Design review of an antibody Fv against Halococcus cytidine deaminase

The binder covers a patch of loops and helices on cytidine deaminase from Halococcus, a surface that mixes tyrosines with acidic and small polar side chains. Every structure and verdict here is predicted from a modeled interface, not measured.

Target: MDDEDLLAAAREATANAHVPYSEYRVGAALEAADGTVFTGCNIENANYSNSLHAEEVALSEAVKTGHREFTGIAVTSSERDGVLPCGMCRQTLSEFCEDDFRVVCDEAEGVVEYELGDLLPDAISADTLGK

Starting design: VH: QVQLVQSGAEVKKPGSSVKVSCKASGYDFDYFLINWVRQAPGQGLEWIGQILAKNGITNYNAKFQGRVTITVDKSTTTAYMELSSLRSEDTAVYFCAGFDLPEQIHYFAYWGQGTTVTVSS VL: DIQMTQSPSSLSASVGDRVTITCKASQDIDYNLAWYQQKPGKAPKFLIYYASLLDWGVPDRFSGSGSGTDFTLTISSLQPEDFATYFCQQNYDTPYTFGQGTKLEIK

Predicted structure:
């Protein structure tokens, strides 16, 4: 799936967000190695810090259905451009994804692609914890 | 760049009220989650409460419920914390702190410089 | 309320030393822990979030670890600017609570 189609899936996912407190909607689209796309949206509660992030919702669906290998994710908001996974979500993605896993977002100048390794160069890993 | 600038020091008598301001700049004020935290002399930090600027939804530490009111003025991008029925143990530095919700780092990434409130007879 | 207990309360060390500060939560808070640095007369400075992730611009001599109830801040080689008070903070549940602080002094 190309970056524009993946991003379009992420945008469509924002419609189902549960955000009664902030009204800040986020959507994510995660592509598995077999081409299957899993979507997620944020699920907010009154304690903002315990809200579920769109990226984690998408990953949870993928893992629940037996997928473990992924090629890219798109993240977007109905409210802003330039939305990237937060540090926590980047760390969670690194449990399943290589440094060259693509991260797609909207920017003012168009669709932009990053590599996960460039966004999280000092991530805690199994190697760090196992030492 | 997010900046939080607070009002100046206050000296108050017991039983009175104080209202501290926190002017925010450098971001979309609607999505800033503004918290108030205090630090008594030589002591640790104590969370008072928070407000979301977009809609004014507040959450207070129960210790302060009934004495604290947190508000925002969107036109000036300023948050306020008012503490009533002041006692000597309310003497502290009061900080505003918070983060921009879209950044999804739900910790106090940005801090005001602090406002010293002294309660004495 | 979730109680956060730091140790030690104070610590004397020399430039170049490795120091370790611990923080214990009264209940499981998963990874919902931050570390802050505070110098006298200044506001706290955000260092680490989600137990181990460095804020932008924080030197890599700072590291955090732990989960659940036991957390550690490590400074691998102390610099003169690192002498300060350090606080942990949980954001797992309201009221958000802080450790009592660890004062790191120059020997």
């Amino acid at each position: 799936m190309d970056d524009e189609d993946l991003l379009a899936a992420a945008r469509e996912a924002t419609a189902n967000a549960h955000v009664p407190y902030s009204e800040y909607r986020v959507g994510a689209a995660l592509e598995a190695a077999d081409g299957t796309v899993f979507t997620g949206c944020n699920i907010e509660n009154a304690n903002y810090s315990n809200s579920l992030h769109a990226e984690e919702v998408a990953l949870s669906e993928a893992v629940k259905t037996g997928h473990r290998e992924f090629t890219g994710i798109a993240v977007t908001s109905s409210e802003r451009d330039g939305v990237l996974p937060c540090g926590m979500c980047r760390q969670t993605l690194s449990e399943f994804c290589e440094d060259d896993f693509r991260v797609v977002c909207d920017e003012a100048e168009g669709v932009v692609e990053y590599e996960l390794g460039d966004l999280l160069p000092d991530a805690i890993s199994a190697d760090t914890l196992g030492k | 760049q997010v900046q939080l600038v607070q009002s100046g020091a206050e000296v108050k008598k017991p039983g009175s009220s104080v209202k501290v301001s926190c002017k925010a700049s450098g971001y979309d004020f609607d999505y800033f989650l503004i918290n108030w935290v205090r630090q008594a002399p030589g002591q640790g930090l104590e969370w008072i409460g928070q407000i979301l600027a977009k809609n004014g939804i507040t959450n207070y530490n129960a210790k302060f419920q009934g004495r604290v009111t947190i508000t925002v003025d969107k036109s000036t991008t300023t948050a306020y914390m008012e503490l009533s029925s002041l006692r000597s143990e309310d003497t502290a530095v009061y900080f505003c702190a918070g983060f921009d919700l879209p950044e999804q780092i739900h910790y106090f990434a940005y801090w005001g410089q602090g406002t010293t409130v002294t309660v004495s007879s | 309320d979730i109680q956060m207990t730091q140790s030690p309360s104070s610590l004397s060390a020399s430039v170049g030393d490795r120091v370790t500060i611990t923080c214990k939560a009264s209940q499981d808070i998963d990874y919902n822990l931050a570390w802050y640095q505070q110098k006298p007369g200044k506001a706290p400075k955000f260092l680490i979030y989600y137990a181990s992730l460095l804020d932008w611009g924080v030197p890599d001599r700072f590291s955090g670890s732990g989960s659940g109830t036991d957390f550690t801040l490590t400074i691998s080689s102390l610099q003169p600017e690192d002498f300060a008070t350090y606080f942990c903070q949980q954001n797992y549940d309201t009221p958000y609570t802080f450790g009592q602080g660890t004062k790191l002094e120059i020997k």

Numbering runs sequentially along each chain. Binder residues carry a VH or VL label, and unlabeled residues belong to the target.

1. The first round makes VH N55K in CDR-H2, VH Q104R in CDR-H3 and VL L53I in CDR-L2. The starting design cannot be placed reliably, so the old contacts are unknown. The prediction is an improvement, and this becomes the working design. VH Lys55 forms a salt bridge with Glu23 and hydrogen-bonds to the Pro20 backbone. VH Arg104 pairs with Glu55, rests on Val26 and bonds to the Leu84 backbone, while VL Ile53 lies against Gly87 and Gln91. Matching the acidic surface with positive charge probably helps, though no substitution is isolated.

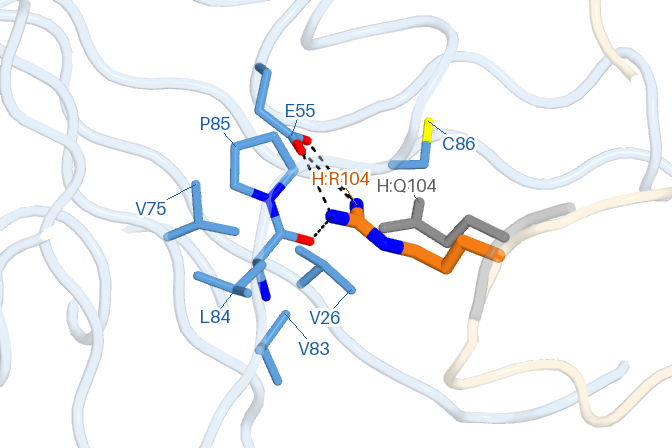
VH Q104R, old side chain gray and new orange, with target Val26, Glu55 and Leu84 in blue. In every panel, a dashed line is a polar contact in that particular model; a bond that most other predictions lack is treated as absent in the text.

2. VH H106Y replaces a CDR-H3 histidine that contacts Tyr48 and Ser49 and bonds to the Tyr48 backbone. VL T94Y replaces a CDR-L3 threonine that grazes Asn47. The pair seems favorable to predicted binding and is kept. VH Tyr106 still lies against Tyr48 and Ser49, and now touches and hydrogen-bonds to His53. VL Tyr94 covers Asn47 and bonds to the Ala46 backbone. The longer reach of either tyrosine may explain the gain.

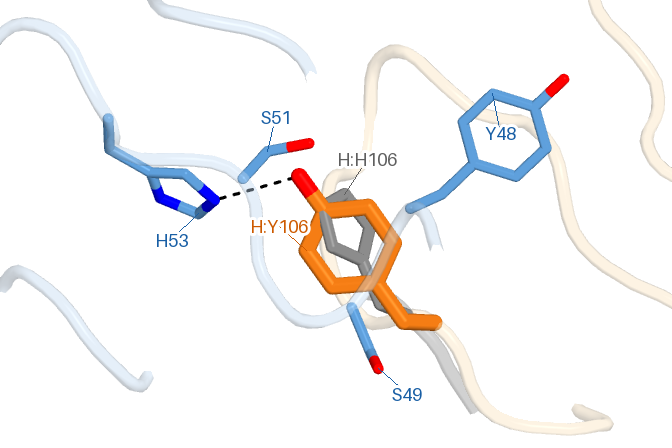
VH H106Y beside target Tyr48, Ser49 and His53.

3. VL Y49F alters a framework residue brushing Gly87 and Met88, VL D93Y one brushing Asn47, and VL Y94V the tyrosine on Ala46 and Asn47. The variant is predicted to bind worse and is dropped. VL Phe49 and VL Tyr93 remain marginal, while VL Val94 keeps Asn47 but loses the Ala46 bond. That loss may matter, although VH Asn59 picks up a bond to the same backbone.

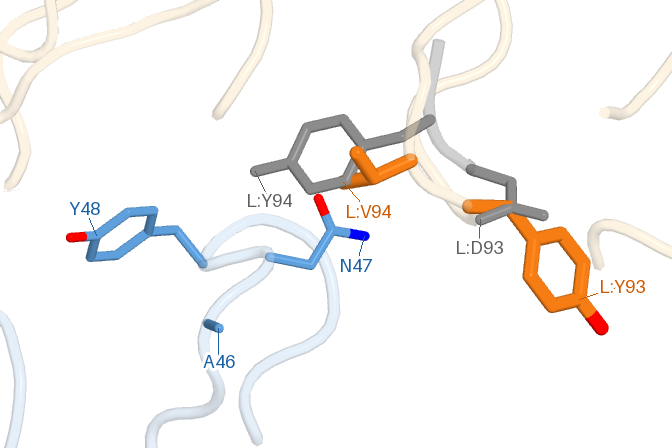
VL Y94V and VL D93Y near target Ala46 and Asn47.

4. VH Y31F changes a CDR-H1 residue resting on Tyr24, and VH P102D a CDR-H3 residue on Tyr24 and Arg80. Modeled binding gets worse, and neither is kept. VH Phe31 adds contact with Glu79, and VH Asp102 bonds to Tyr24 and pairs with Arg80. VH Arg104, however, trades His53 and Cys86 for Val26. Losing the proline's rigidity or the tyrosine's hydroxyl may outweigh the new contacts.

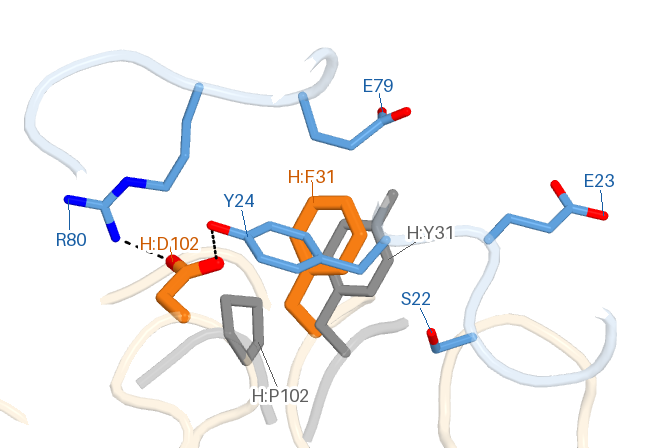
VH Y31F and VH P102D with target Tyr24, Glu79 and Arg80.

5. VH L33F changes a CDR-H1 contact with Tyr48, VH K55N the lysine on Pro20 and Glu23, and VH Y106D the tyrosine on Tyr48, Ser49 and His53. The computed verdict is an impaired binder, which is set aside. VH Phe33 stays on Tyr48, VH Asn55 bonds only to the Tyr21 backbone, and VH Asp106 retains only Tyr48. The lost salt bridge and His53 bond are plausible causes, as is VL Tyr94 letting go of Ala46 and Asn47.

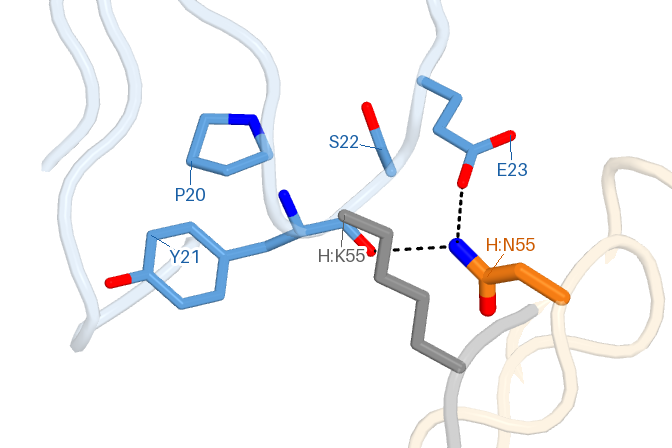
VH K55N beside target Pro20, Tyr21 and Glu23.

6. VH L101F replaces a CDR-H3 leucine lying against Tyr48. The prediction is essentially no change, so the leucine stays. The phenylalanine keeps Tyr48 and adds Ser22, suggesting room for a larger hydrophobic group but little reward for it.

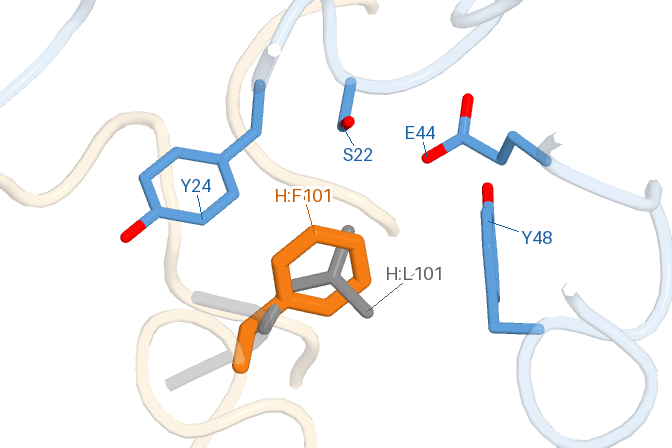
VH L101F among target Ser22, Tyr24 and Tyr48.

7. VH L33I exchanges another leucine on Tyr48 for its isomer. In the model this seems favorable to binding, and it joins the working design. VH Ile33 also meets Tyr48, and VL Tyr96 now settles against Asn47. Since size and hydrophobicity hardly change, the gain probably comes from shape, with the side chain branching nearer the backbone.

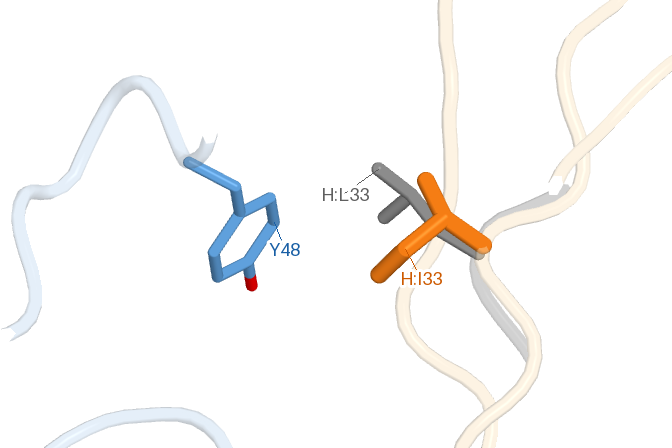
VH L33I next to target Tyr48.

8. VH D100Y replaces an aspartate salt-bridged to Arg80, and VH L101I the neighboring leucine on Tyr48. The variant is expected to bind better, and both are carried forward. VH Tyr100 makes no lasting target contact, but VH Ile101 spans Ser22, Tyr24 and Tyr48. VH Tyr31 gains a hydrogen bond to Glu79 and VH Phe99 reaches Tyr48, though some packing on Ser22, His53 and Arg80 is lost elsewhere. A better fit around the target tyrosines may outweigh the salt bridge, but the credit cannot be divided.

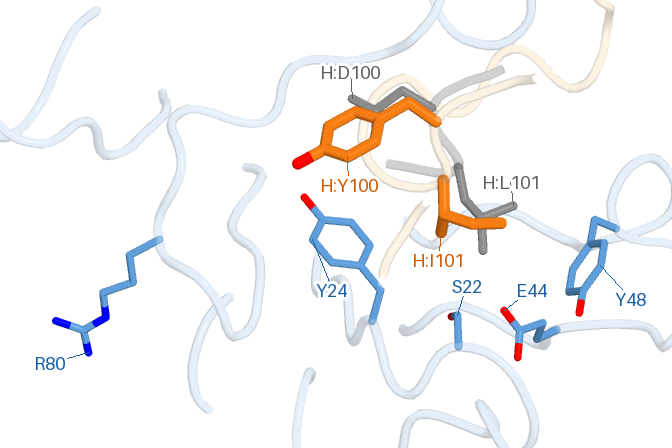
VH L101I and VH D100Y with target Ser22, Tyr24, Tyr48 and Arg80.

9. VH I101N puts an amide where isoleucine meets Ser22, Tyr24 and Tyr48. Predicted binding gets far worse, and the isoleucine is retained. VH Asn101 hydrogen-bonds to Ser22 but leaves both tyrosines. As leucine, phenylalanine and isoleucine are all accommodated, this position likely needs nonpolar surface against the aromatic rings.

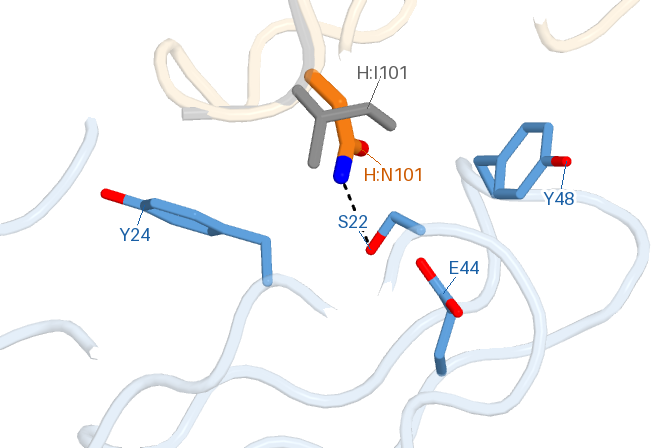
VH I101N among target Ser22, Tyr24 and Tyr48.

10. VL S52T changes a CDR-L2 serine that skims Gln91 and Ile124. The modeled verdict is a roughly equivalent binder, and the serine stays. VL Thr52 has no persistent contact, so the position is probably too peripheral for an added methyl group to matter.

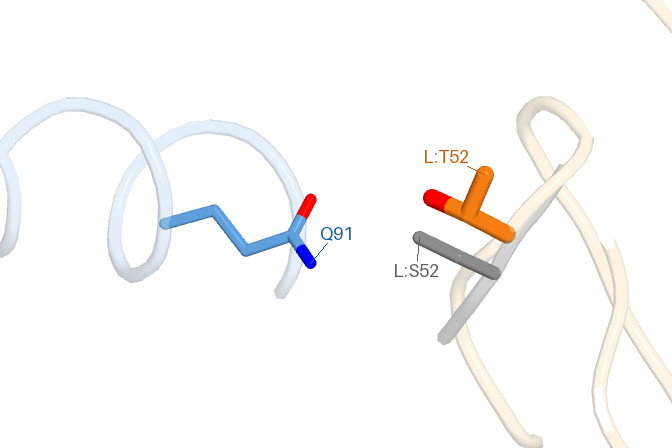
VL S52T near target Gln91.

11. VH L52Y replaces a CDR-H2 leucine resting on Tyr21. The prediction is a regression from the working design, which stands. VH Tyr52 instead contacts Ser22 and bonds to its backbone. Meanwhile VH Ile57 leaves Tyr21, VH Lys54 loses its packing against Glu23, and VH Tyr106 loses its His53 bond. The bulkier ring appears to unsettle its neighbors.

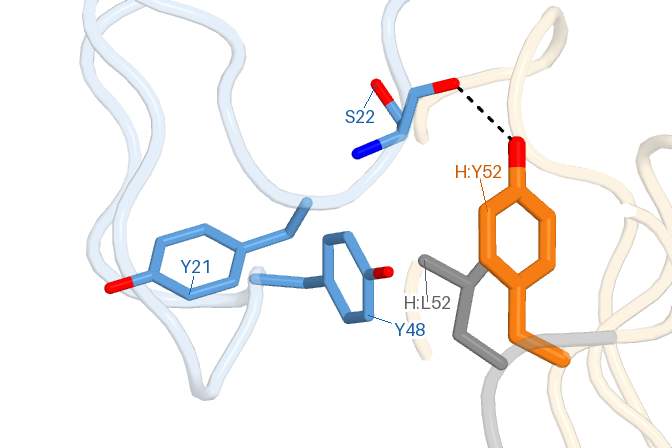
VH L52Y with target Tyr21, Ser22 and Tyr48.

12. VH Y31W changes the tyrosine on Tyr24 and Glu79, VH K55N the lysine on Pro20 and Glu23, and VL I53H the isoleucine on Gly87, Met88 and Gln91. The variant is predicted to bind far worse and is discarded. VH Trp31 adds Glu23 but lacks the Glu79 hydrogen bond, VH Asn55 again forfeits the salt bridge, and VL His53 loses Gly87. Any of these losses could contribute.

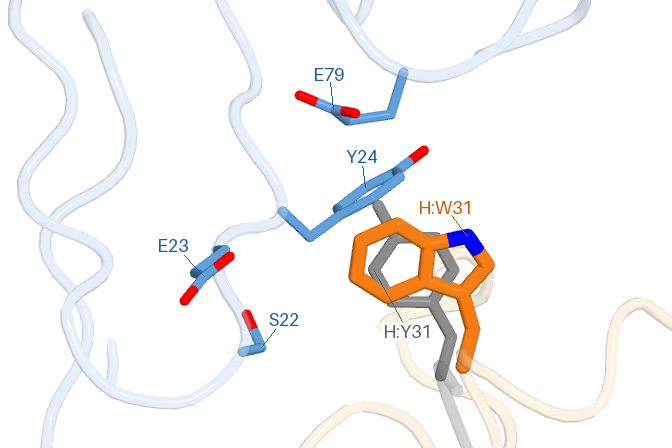
VH Y31W beside target Glu23, Tyr24 and Glu79.

13. VH Y31V replaces the same tyrosine on Tyr24 and Glu79, and VL D93S an aspartate at the edge of Asn47. Together they seem strongly unfavorable to computed binding, and neither is adopted. VH Val31 finds no stable partner, whereas VL Ser93 grazes Asn47 as before. Losing the tyrosine looks the likelier cause.

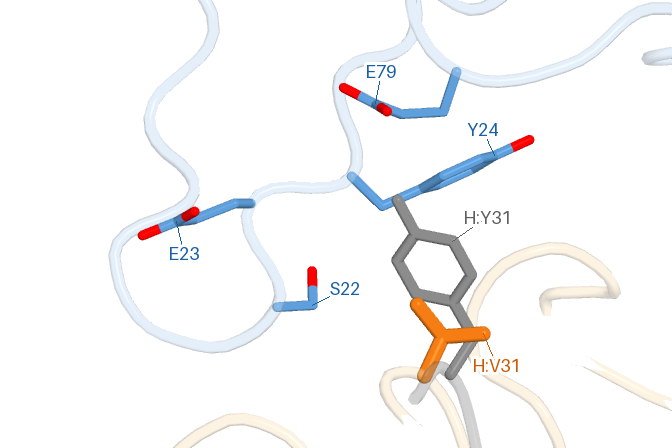
VH Y31V near target Tyr24 and Glu79.

14. VH Y31V, again at the Tyr24 and Glu79 contact, comes with VL L54I, where the leucine has no regular target partner. Modeled binding gets far worse, leaving the working design unchanged. VH Val31 only brushes Ser22, and VL Ile54 only brushes Asp122. A large drop with different companions suggests that valine is too short here, though it is never tested alone.

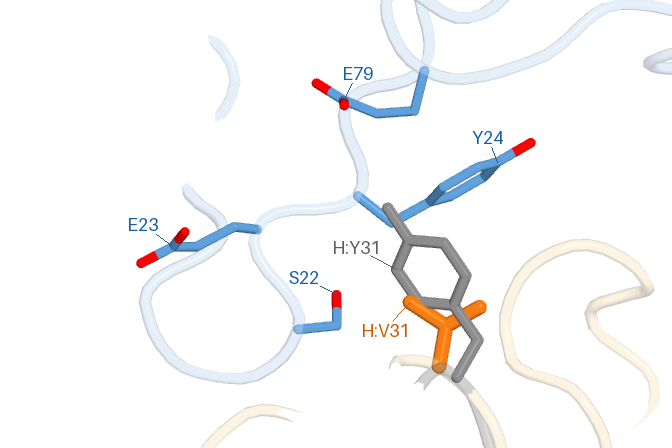
VH Y31V with target Ser22, Tyr24 and Glu79.

15. VH Y106H changes the tyrosine on Tyr48, Ser49 and His53. VL N91S changes a CDR-L3 residue that lies against Ser49 and bonds through its backbone to Asn47 and Ser49. The predicted verdict is an impaired binder, which is not kept. VH His106 lacks the His53 bond, VL Ser91 keeps the backbone bonds without the packing, and VH Ile101 slips off Tyr48. The smaller side chains probably fill this region less well.

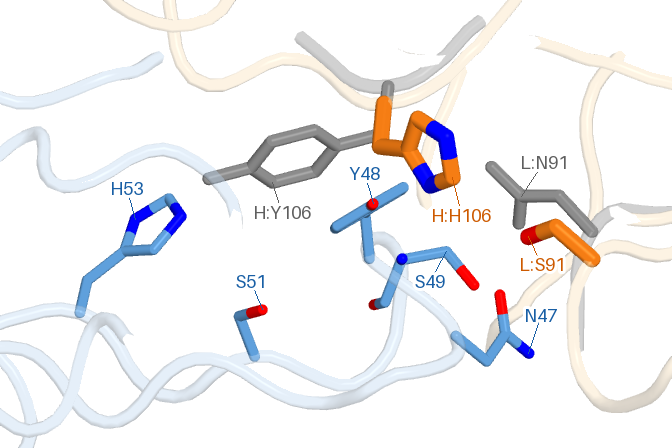
VH Y106H and VL N91S with target Asn47, Tyr48, Ser49 and His53.

The best design is the one from round 8, carrying VH L33I, N55K, D100Y, L101I, Q104R and H106Y, with VL L53I and T94Y. It is predicted to bind far better than the start, through a confidently modeled interface.

Final design: VH: QVQLVQSGAEVKKPGSSVKVSCKASGYDFDYFIINWVRQAPGQGLEWIGQILAKKGITNYNAKFQGRVTITVDKSTTTAYMELSSLRSEDTAVYFCAGFYIPERIYYFAYWGQGTTVTVSS VL: DIQMTQSPSSLSASVGDRVTITCKASQDIDYNLAWYQQKPGKAPKFLIYYASILDWGVPDRFSGSGSGTDFTLTISSLQPEDFATYFCQQNYDYPYTFGQGTKLEIK

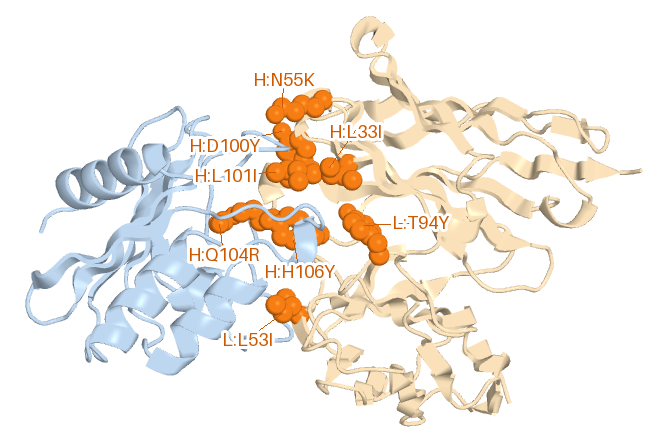
The final complex, target pale blue and binder pale orange, with side chains that differ from the start as orange spheres.

The predictions favor hydrophobic packing around the target's tyrosines: isoleucine at VH 33 on Tyr48, a nonpolar residue such as isoleucine at VH 101 on Tyr24 and Tyr48, and leucine at VH 52 on Tyr21. These preferences have support from single substitutions. Grouped substitutions, which are less conclusive, favor VH Lys55 and VH Arg104 opposite Glu23 and Glu55, and VL Ile53 against the helix bearing Met88. They also favor tyrosines that both pack and hydrogen-bond at VH 31, VH 106 and VL 94, reaching Glu79, His53 and the Ala46 backbone respectively.

The models argue against a polar residue like asparagine at VH 101, a bulky tyrosine at VH 52, replacing those hydrogen-bonding tyrosines, or giving up VH Lys55. A new hydrogen bond does not appear to repay the loss of packing against the target's aromatic rings.